The target is an XRE-family helix-turn-helix DNA-binding transcriptional regulator from Sediminibacillus, possibly a single domain of it.

Target sequence: MITVAYQSRDVYFLKTFGSRLRQYRLHQRMTQEELAELAGFSRSYYTEIETGKRNISLLNIRRLAEALDIPVKDLFDFPFE

Starting antibody Fv, with heavy (HC) and light (LC) chains each numbered sequentially: VH: EVQLVESGGGLVQPGGSLRLSCAASEFNIDEYEMSWVRQAPGKGLEWVSVIYDNDSTNYADSVKGRFTISRDSSKNTLYLQMNSLRAEDTAVYYCARTDVKEQEEYWGQGTLVTVSS VL: DIQMTQPPSPLFASVGDRVTITCRASQSIRIRLAWYQQKPGKAPKLLIYKASTLASGVPSRFSGSGSETEFTLTISSLQPDDFATYYCQQYYSLSDTFGQGTKVEIK

The two are predicted to dock like this:
Amino acid sequence: MITVAYQSRDVYFLKTFGSRLRQYRLHQRMTQEELAELAGFSRSYYTEIETGKRNISLLNIRRLAEALDIPVKDLFDFPFE
Amino acid sequence: EVQLVESGGGLVQPGGSLRLSCAASEFNIDEYEMSWVRQAPGKGLEWVSVIYDNDSTNYADSVKGRFTISRDSSKNTLYLQMNSLRAEDTAVYYCARTDVKEQEEYWGQGTLVTVSS
Amino acid sequence: DIQMTQPPSPLFASVGDRVTITCRASQSIRIRLAWYQQKPGKAPKLLIYKASTLASGVPSRFSGSGSETEFTLTISSLQPDDFATYYCQQYYSLSDTFGQGTKVEIK
């Protein structure tokens, strides 16, 4: 019996995205609670995104960019190959 | 109390190298955004570099490729490695910690770097 | 980089005056603006963040206003302790930038 959740490149991508999100949040002087509230998420759901433990929808990514008041593309300005 | 103490400044010739240190006390340097900000004599503030609690970094264009921010968790110390120094790098260098939860900042008292022939 | 412009220094004032310092951004930074106070030989001190929110321990005579590209720091009644240089700083981009500073001097 074999269980496969994510490949190593998928884990890397999710963690790198979470790291980029964390950079913007901290730089803009926001707590996880503040950004989660602005984006319409629970704090725990948000924390899982930042730590790379949750794959989120495209619309939720847009909500994050809107809450940070940045272009969506800036959340992906990192190498992911 | 939270304290940040910069050291390693001094006189250096153009093209030389210098490493600044910022010793932290009463908090774990790995848990906070840490920055270097400089101020040339008689001039204003200029942001230099930041390291985040996940080890990602960013640099001002004027120092990119020449300066490297890093930290040593075992010594609870932030570093700024400065290479290919130029006269315009002459400044007092401050390290700073941002506390987003309390909306507070802690700054050291600075260390002077003079780049001169 | 986003350029931050402050009016030329110095700005002369007397104790008790209402002092207004302006700061202009080269592009919209929304409300991602901080104000710092610095006295000679000392490190800068955070006064205001989010354009209008006072930092902990900052006297209520300080206030900030503005958004997008135009921002103002106001000292409602200048005190002797307030003679200093004031910097605005944008933190909208990951590459912070400061204004050149506005020095408030006596008289």

All structures here are computed rather than measured, so every effect on binding is a prediction.

Following HC p.Ser56Leu, predicted binding to the target is enhanced over the starting design. In CDR-H2, the serine rests against target Gln23 and hydrogen-bonds to it. Leucine gives up that bond but spans target Ser19 and Gln23, a helical turn apart. Nearby, HC Tyr52 settles against target His27, while HC Asn54 loses a hydrogen bond to Ser19. Broader coverage of the helix probably outweighs the lost polar contacts. This design becomes the reference, the best so far, on which further replacements are made.

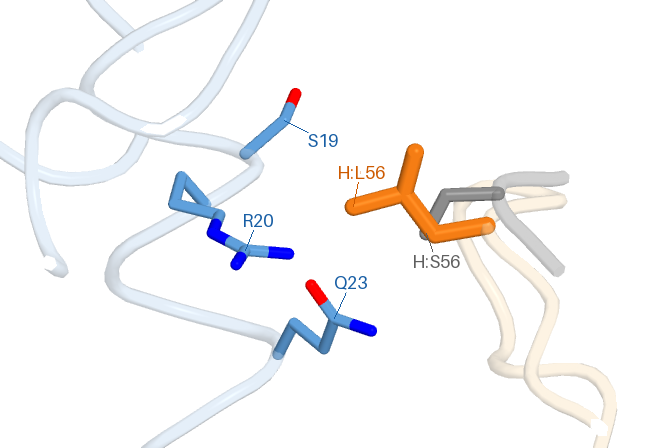
HC p.Ser56Leu beside target Ser19, Arg20 and Gln23, with the old side chain gray, the new one orange and target residues blue. These views use one predicted model apiece and draw its polar contacts as dashes; the text counts only contacts that most of the models share.

The variant combining HC p.Asn28Ser with LC p.Arg30Asn, p.Thr53Ser and p.Tyr92His has a far tighter predicted grip than the reference. HC 28 and LC 53 make no lasting contact before or after. In CDR-L1, LC 30 trades packing and a salt bridge with target Asp69 for a hydrogen bond. In CDR-L3, LC His92 preserves the tyrosine's packing on Asp69 and bond to its backbone, and adds a bond from its own backbone to target Gln28. LC Arg32 also gains bonds to the backbone of target Ala67 and Leu68. A better polar fit may explain the gain, but no single replacement can be credited. All four enter the reference.

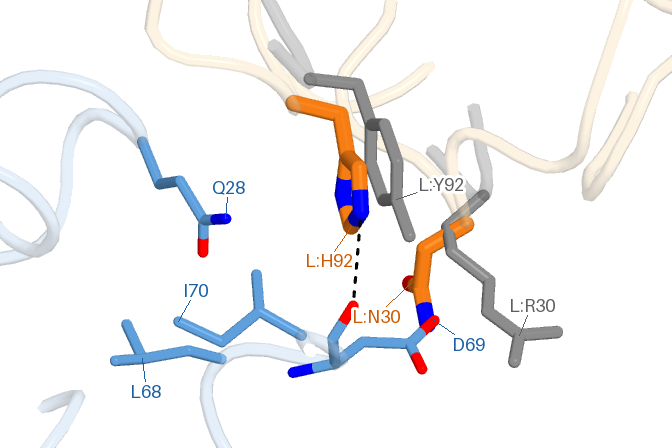
LC p.Tyr92His and p.Arg30Asn with target Gln28, Leu68, Asp69 and Ile70.

Binding after LC p.Asp96Ser is predicted to be about the same. Aspartate and serine both hydrogen-bond to target His27 from this CDR-L3 position, and LC Arg32 adds packing against target Leu68. A small, neutral polar group apparently serves as well as a negative charge. The reference keeps Asp96.

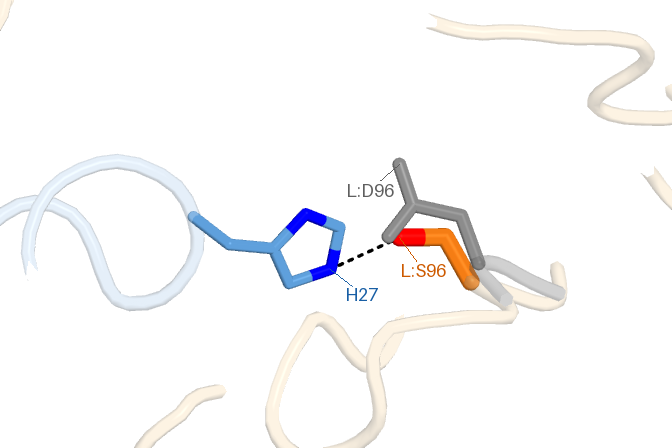
LC p.Asp96Ser with target His27.

Assuming the binder acquires LC p.Tyr49Glu, the modelled complex will be about as stable as before. The framework tyrosine only grazes target Arg29, whereas glutamate lies against it and forms a salt bridge. However, HC Gln103 loses its bond to the Arg29 backbone, and HC Val100 its contact with target Thr31. Gains and losses may cancel, and the replacement is not kept.

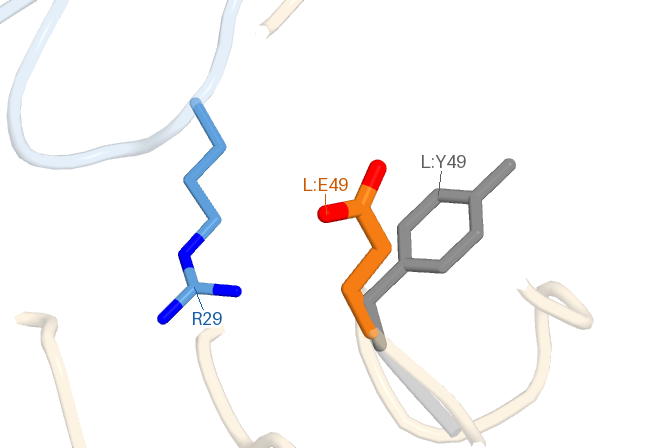
LC p.Tyr49Glu with target Arg29.

Following HC p.Glu105Lys, predicted binding is essentially unaltered. This CDR-H3 replacement turns a salt bridge with target Arg29 into a close approach of positive charges, while HC Thr98 gains contact with the arginine. That new contact may compensate, or the bridge may contribute little, as is common for ion pairs exposed to water. Glu105 stays.

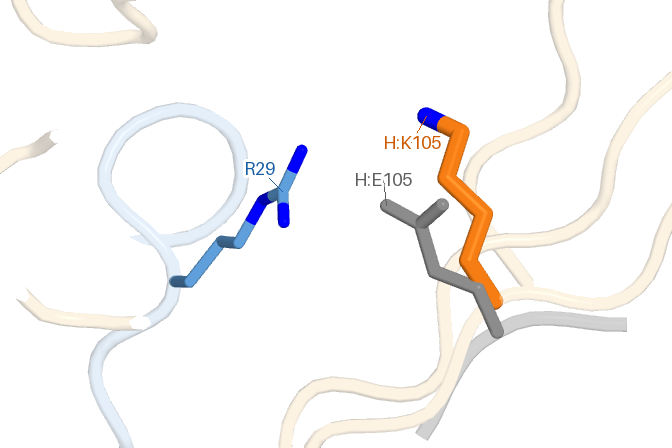
HC p.Glu105Lys with target Arg29.

The LC p.Leu94Phe variant's modelled grip is looser than before. Both side chains lie against target Gln23, Tyr24 and His27 from CDR-L3. Elsewhere, HC Tyr52 gains contact with target Leu26, and LC His92 takes over a hydrogen bond to target Asp69 from LC Asn30. These contacts do not explain the decline, though a rigid ring may fit less comfortably than leucine. Leu94 is retained.

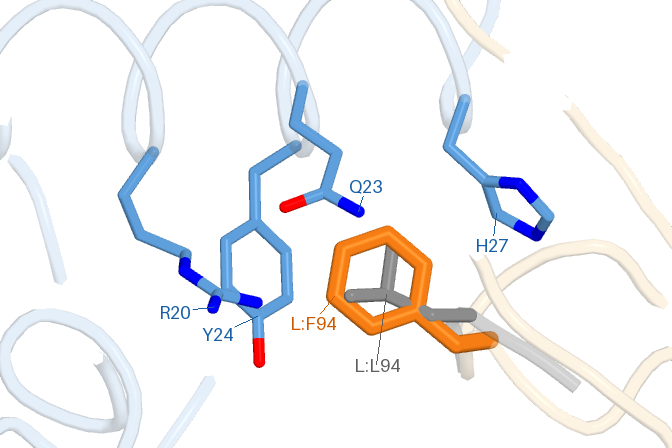
LC p.Leu94Phe with target Arg20, Gln23, Tyr24 and His27.

Binding after LC p.Lys50Leu is predicted to be weaker. The CDR-L2 lysine only brushes target Glu34 in the reference, although the two form a salt bridge in the starting design. Leucine makes no persistent contact. Since charges attract even without close packing, the loss of a positive group near Glu34 is a plausible cause. The reference keeps Lys50.

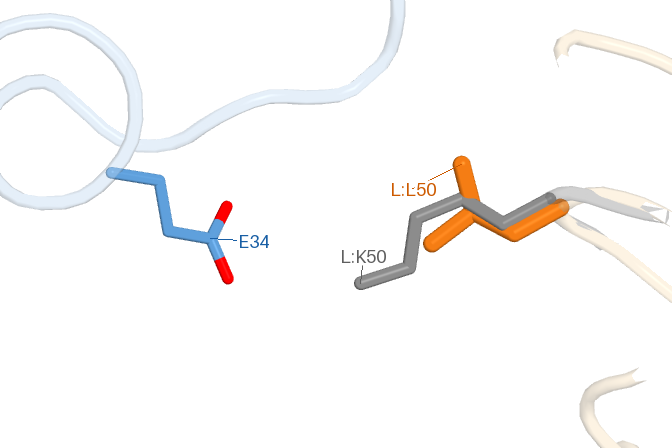
LC p.Lys50Leu with target Glu34.

If the binder acquires LC p.Tyr91Asn, the complex is expected to be less stable. The CDR-L3 tyrosine lies across target His27, Gln28 and Arg29, while asparagine offers only a hydrogen bond to the His27 backbone. LC Arg32 trades its bond to the backbone of target Leu68 for packing, and a bond to target Asp69 again passes from LC Asn30 to His92. A small amide seems a poor substitute for a broad aromatic surface, and Tyr91 remains.

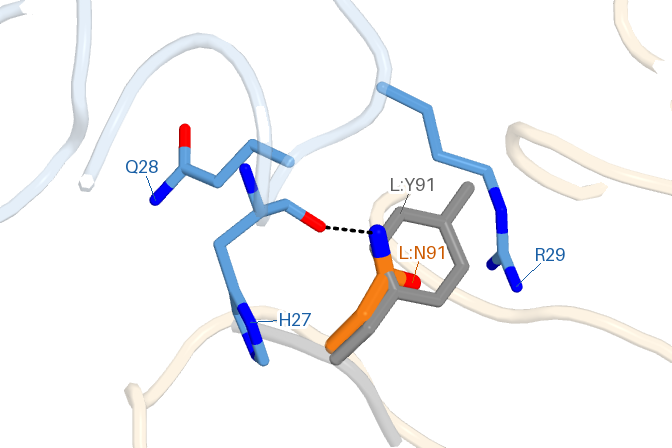
LC p.Tyr91Asn with target His27, Gln28 and Arg29.

Following LC p.Tyr49Asn, computed binding is virtually unchanged. Asparagine turns the tyrosine's glancing contact with target Arg29 into a hydrogen bond, but HC Gln103 loses its bond to the Arg29 backbone. As with glutamate here, one interaction appears to come at the expense of another. The reference is unchanged.

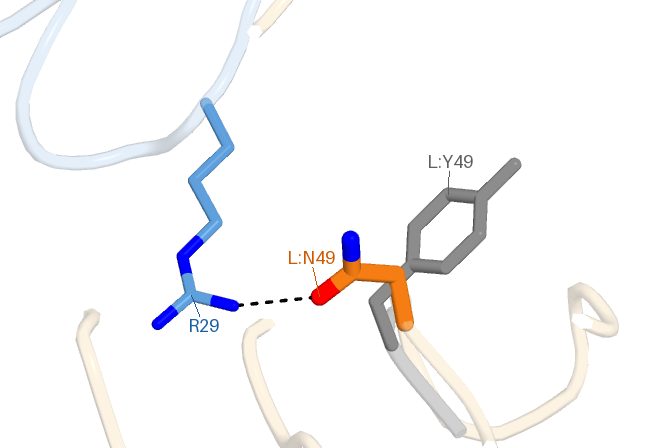
LC p.Tyr49Asn with target Arg29.

The variant carrying HC p.Glu33Met and p.Val100Trp with LC p.Tyr91Asn and p.Asp96Leu has a far looser predicted grip. In CDR-H3, HC Val100 nestles among target Leu26, Arg29, Met30 and Thr31, but the bulkier tryptophan contacts only Arg29. LC Asn91 again replaces broad packing with hydrogen bonding to target His27, and LC Leu96 touches that histidine without bonding to it. HC Met33, like the glutamate, hardly reaches Leu26 or His27.

LC Arg32 gains a salt bridge to target Asp69 and LC Lys50 engages Arg29, while HC Gln103 and LC Asn30 lose their bonds to Arg29 and Asp69, respectively. LC p.Tyr91Asn is unfavorable alone and probably contributes, but the shares of the others cannot be separated. None is kept.

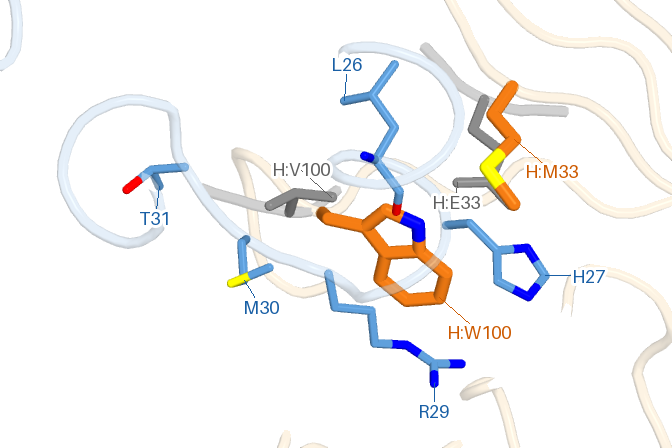
HC p.Val100Trp and p.Glu33Met with target Leu26, His27, Arg29, Met30 and Thr31.

Binding after HC p.Glu105Arg is predicted to stay about the same. Like lysine, arginine replaces the salt bridge with a positive charge near target Arg29, and HC Thr98 again comes into contact with that residue. The agreement suggests that this position tolerates either charge. Glu105 is retained.

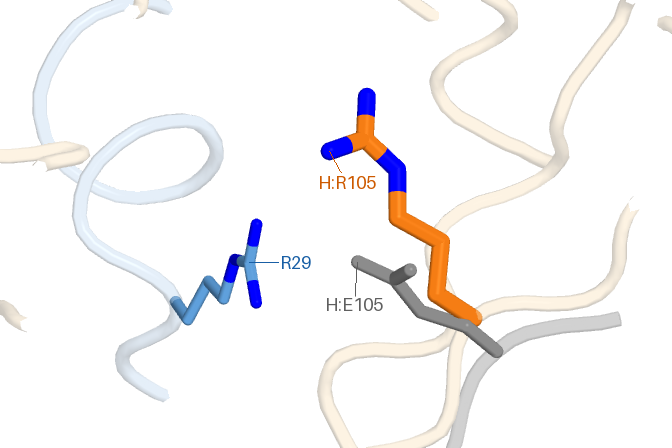
HC p.Glu105Arg with target Arg29.

Assuming the binder acquires LC p.Leu94Arg, the modelled complex will be far less stable. Arginine still touches target Gln23 and Tyr24, and adds a hydrogen bond to Tyr24 and a salt bridge to target Asp77. Yet it abandons target His27 and presses against the like-charged target Arg20. Repulsion and lost packing probably outweigh the new bonds. Together with the phenylalanine result, this suggests a site suited to a medium-sized aliphatic side chain, and Leu94 stays.

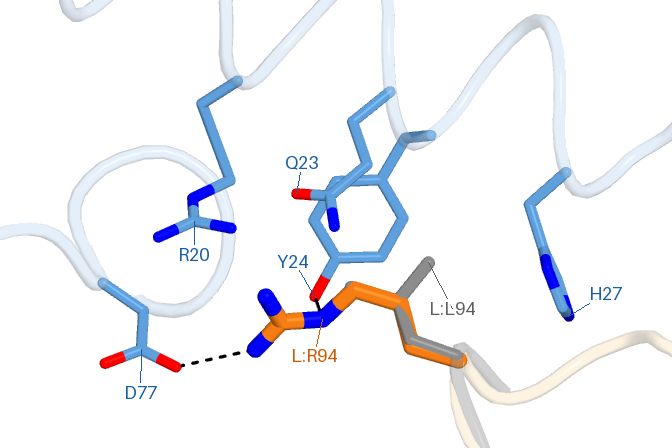
LC p.Leu94Arg with target Arg20, Gln23, Tyr24, His27 and Asp77.

Following HC p.Asp53Ser and p.Asn54Asp together with LC p.His92Pro and p.Leu94Gly, predicted binding is greatly reduced. In CDR-H2, HC 53 exchanges its salt bridge with target Arg22 for a hydrogen bond to target Gln23, and HC 54 leaves the backbone of target Ser19 to rest against Gln23. LC Pro92 loses the histidine's interactions with target Gln28 and Asp69, only skimming His27 and Gln28, while LC Gly94 has no side chain to pack.

HC Leu56 also loses Gln23, and HC Val100 loses target Met30 and Thr31, although LC Arg32 gains a salt bridge with Asp69. Proline and glycine may disturb the shape of CDR-L3, but the losses are too widespread to assign to one replacement. The reference stands.

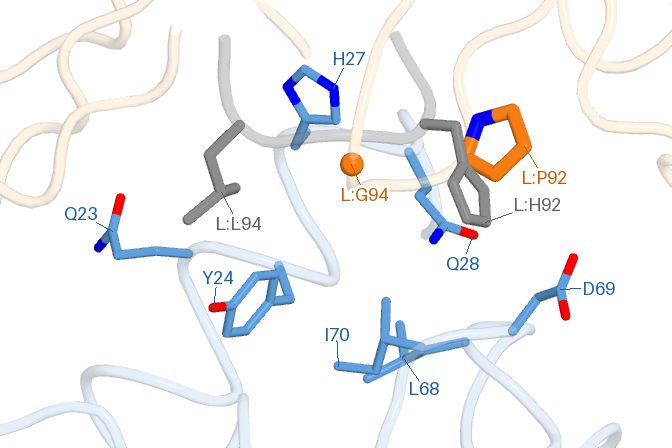
LC p.His92Pro and p.Leu94Gly with target Gln23, Tyr24, His27, Gln28, Leu68, Asp69 and Ile70.

The HC p.Glu33Val variant's predicted grip is tighter than before. The CDR-H1 glutamate makes only marginal contact with target Leu26 and His27, whereas valine packs against Leu26. A compact hydrophobic group is probably a better neighbor for leucine than a carboxylate, which is costly to shield from water. Shape may also matter, since methionine did not achieve this packing in the earlier combined design. Val33 joins the reference.

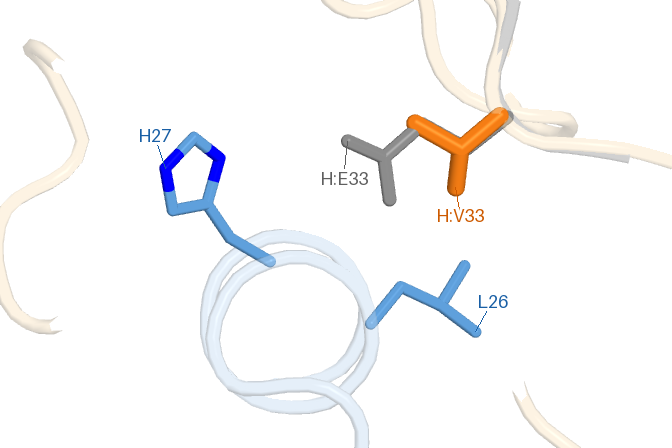
HC p.Glu33Val with target Leu26 and His27.

Binding after HC p.Thr57Arg is computed to be about the same. Both side chains at this CDR-H2 position scarcely reach target Gln23, so the added length and charge seem to find no partner. Thr57 is kept.

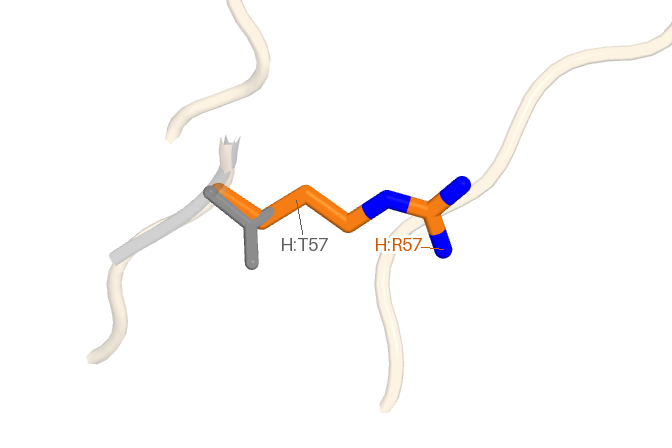
HC p.Thr57Arg, with no target residue close enough to be drawn.

If the binder acquires HC p.Leu56Arg, the complex is expected to be about as stable as before. Arginine preserves the packing on target Ser19 and Gln23 and hydrogen-bonds to Gln23, while HC Asn54 regains its bond to Ser19. It also lies against target Arg20, where repulsion may offset these gains. Leucine and arginine both reach Ser19 as serine did not, suggesting that reach matters here. Leu56 remains.

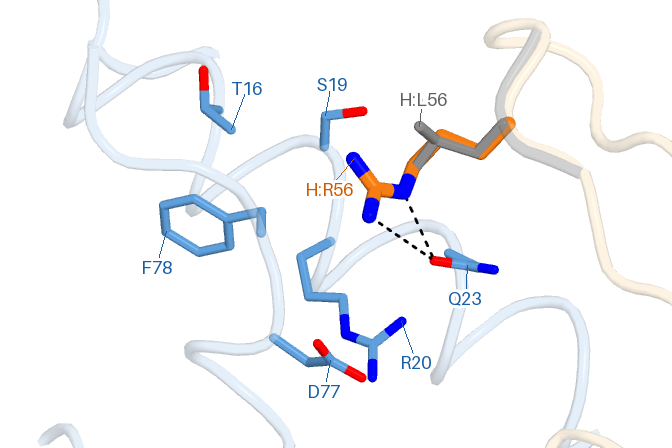
HC p.Leu56Arg with target Ser19, Arg20 and Gln23 among the surrounding residues.

Following HC p.Thr57Asp, predicted binding is again essentially unaltered. Aspartate, like threonine, sits at the fringe of target Gln23. With neither charge making a difference, the position appears peripheral, and the replacement is not kept.

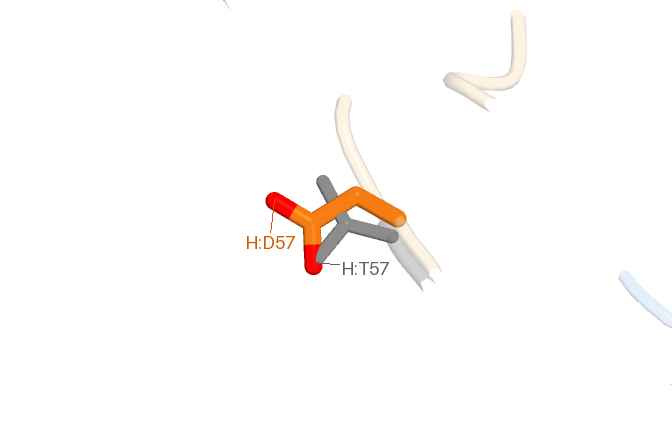
HC p.Thr57Asp, with no target residue near enough to be shown.

The best design overall carries HC p.Asn28Ser, p.Glu33Val and p.Ser56Leu with LC p.Arg30Asn, p.Thr53Ser and p.Tyr92His. Its interface is modelled with confidence, and its predicted binding is far stronger than that of the starting design.

Final sequence: VH: EVQLVESGGGLVQPGGSLRLSCAASEFSIDEYVMSWVRQAPGKGLEWVSVIYDNDLTNYADSVKGRFTISRDSSKNTLYLQMNSLRAEDTAVYYCARTDVKEQEEYWGQGTLVTVSS VL: DIQMTQPPSPLFASVGDRVTITCRASQSINIRLAWYQQKPGKAPKLLIYKASSLASGVPSRFSGSGSETEFTLTISSLQPDDFATYYCQQYHSLSDTFGQGTKVEIK

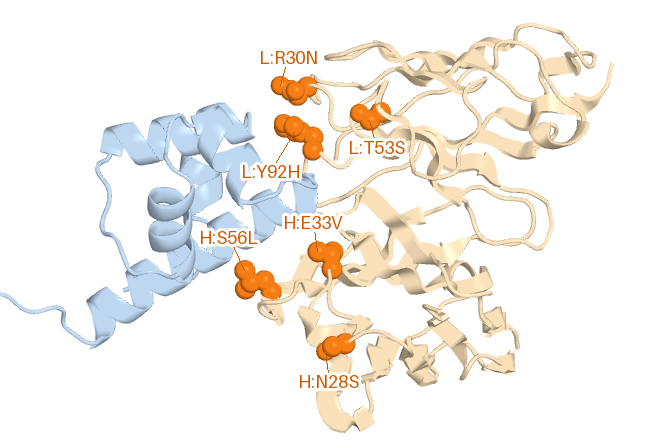
The whole final complex, with the target pale blue, the binder pale orange and side chains that differ from the start as orange spheres.

The predictions favor a binder that closely covers the target's helix from Ser19 to Gln28 and the loop that follows. Packing is best supplied by a compact hydrophobe at HC 33 against Leu26, a side chain at HC 56 long enough to span Ser19 and Gln23, an aromatic ring at LC 91 across His27 to Arg29, and leucine at LC 94. HC Tyr52 and Val100 complete this surface, though neither is tested alone.

Around it, the favored design keeps a positive charge at LC 50 near target Glu34 and a small hydrogen-bonding side chain at LC 96 for target His27. HC Asp53 pairs with target Arg22, and LC Asn30, Arg32 and His92 together engage target Gln28 and Ala67 to Asp69, with their individual contributions unresolved. The replacements tried at HC 57, HC 105 and LC 49 offer no predicted gain. The models argue against phenylalanine or arginine at LC 94, a small amide at LC 91 and removal of the charge at LC 50, and more generally against giving up close packing for an extra hydrogen bond or salt bridge.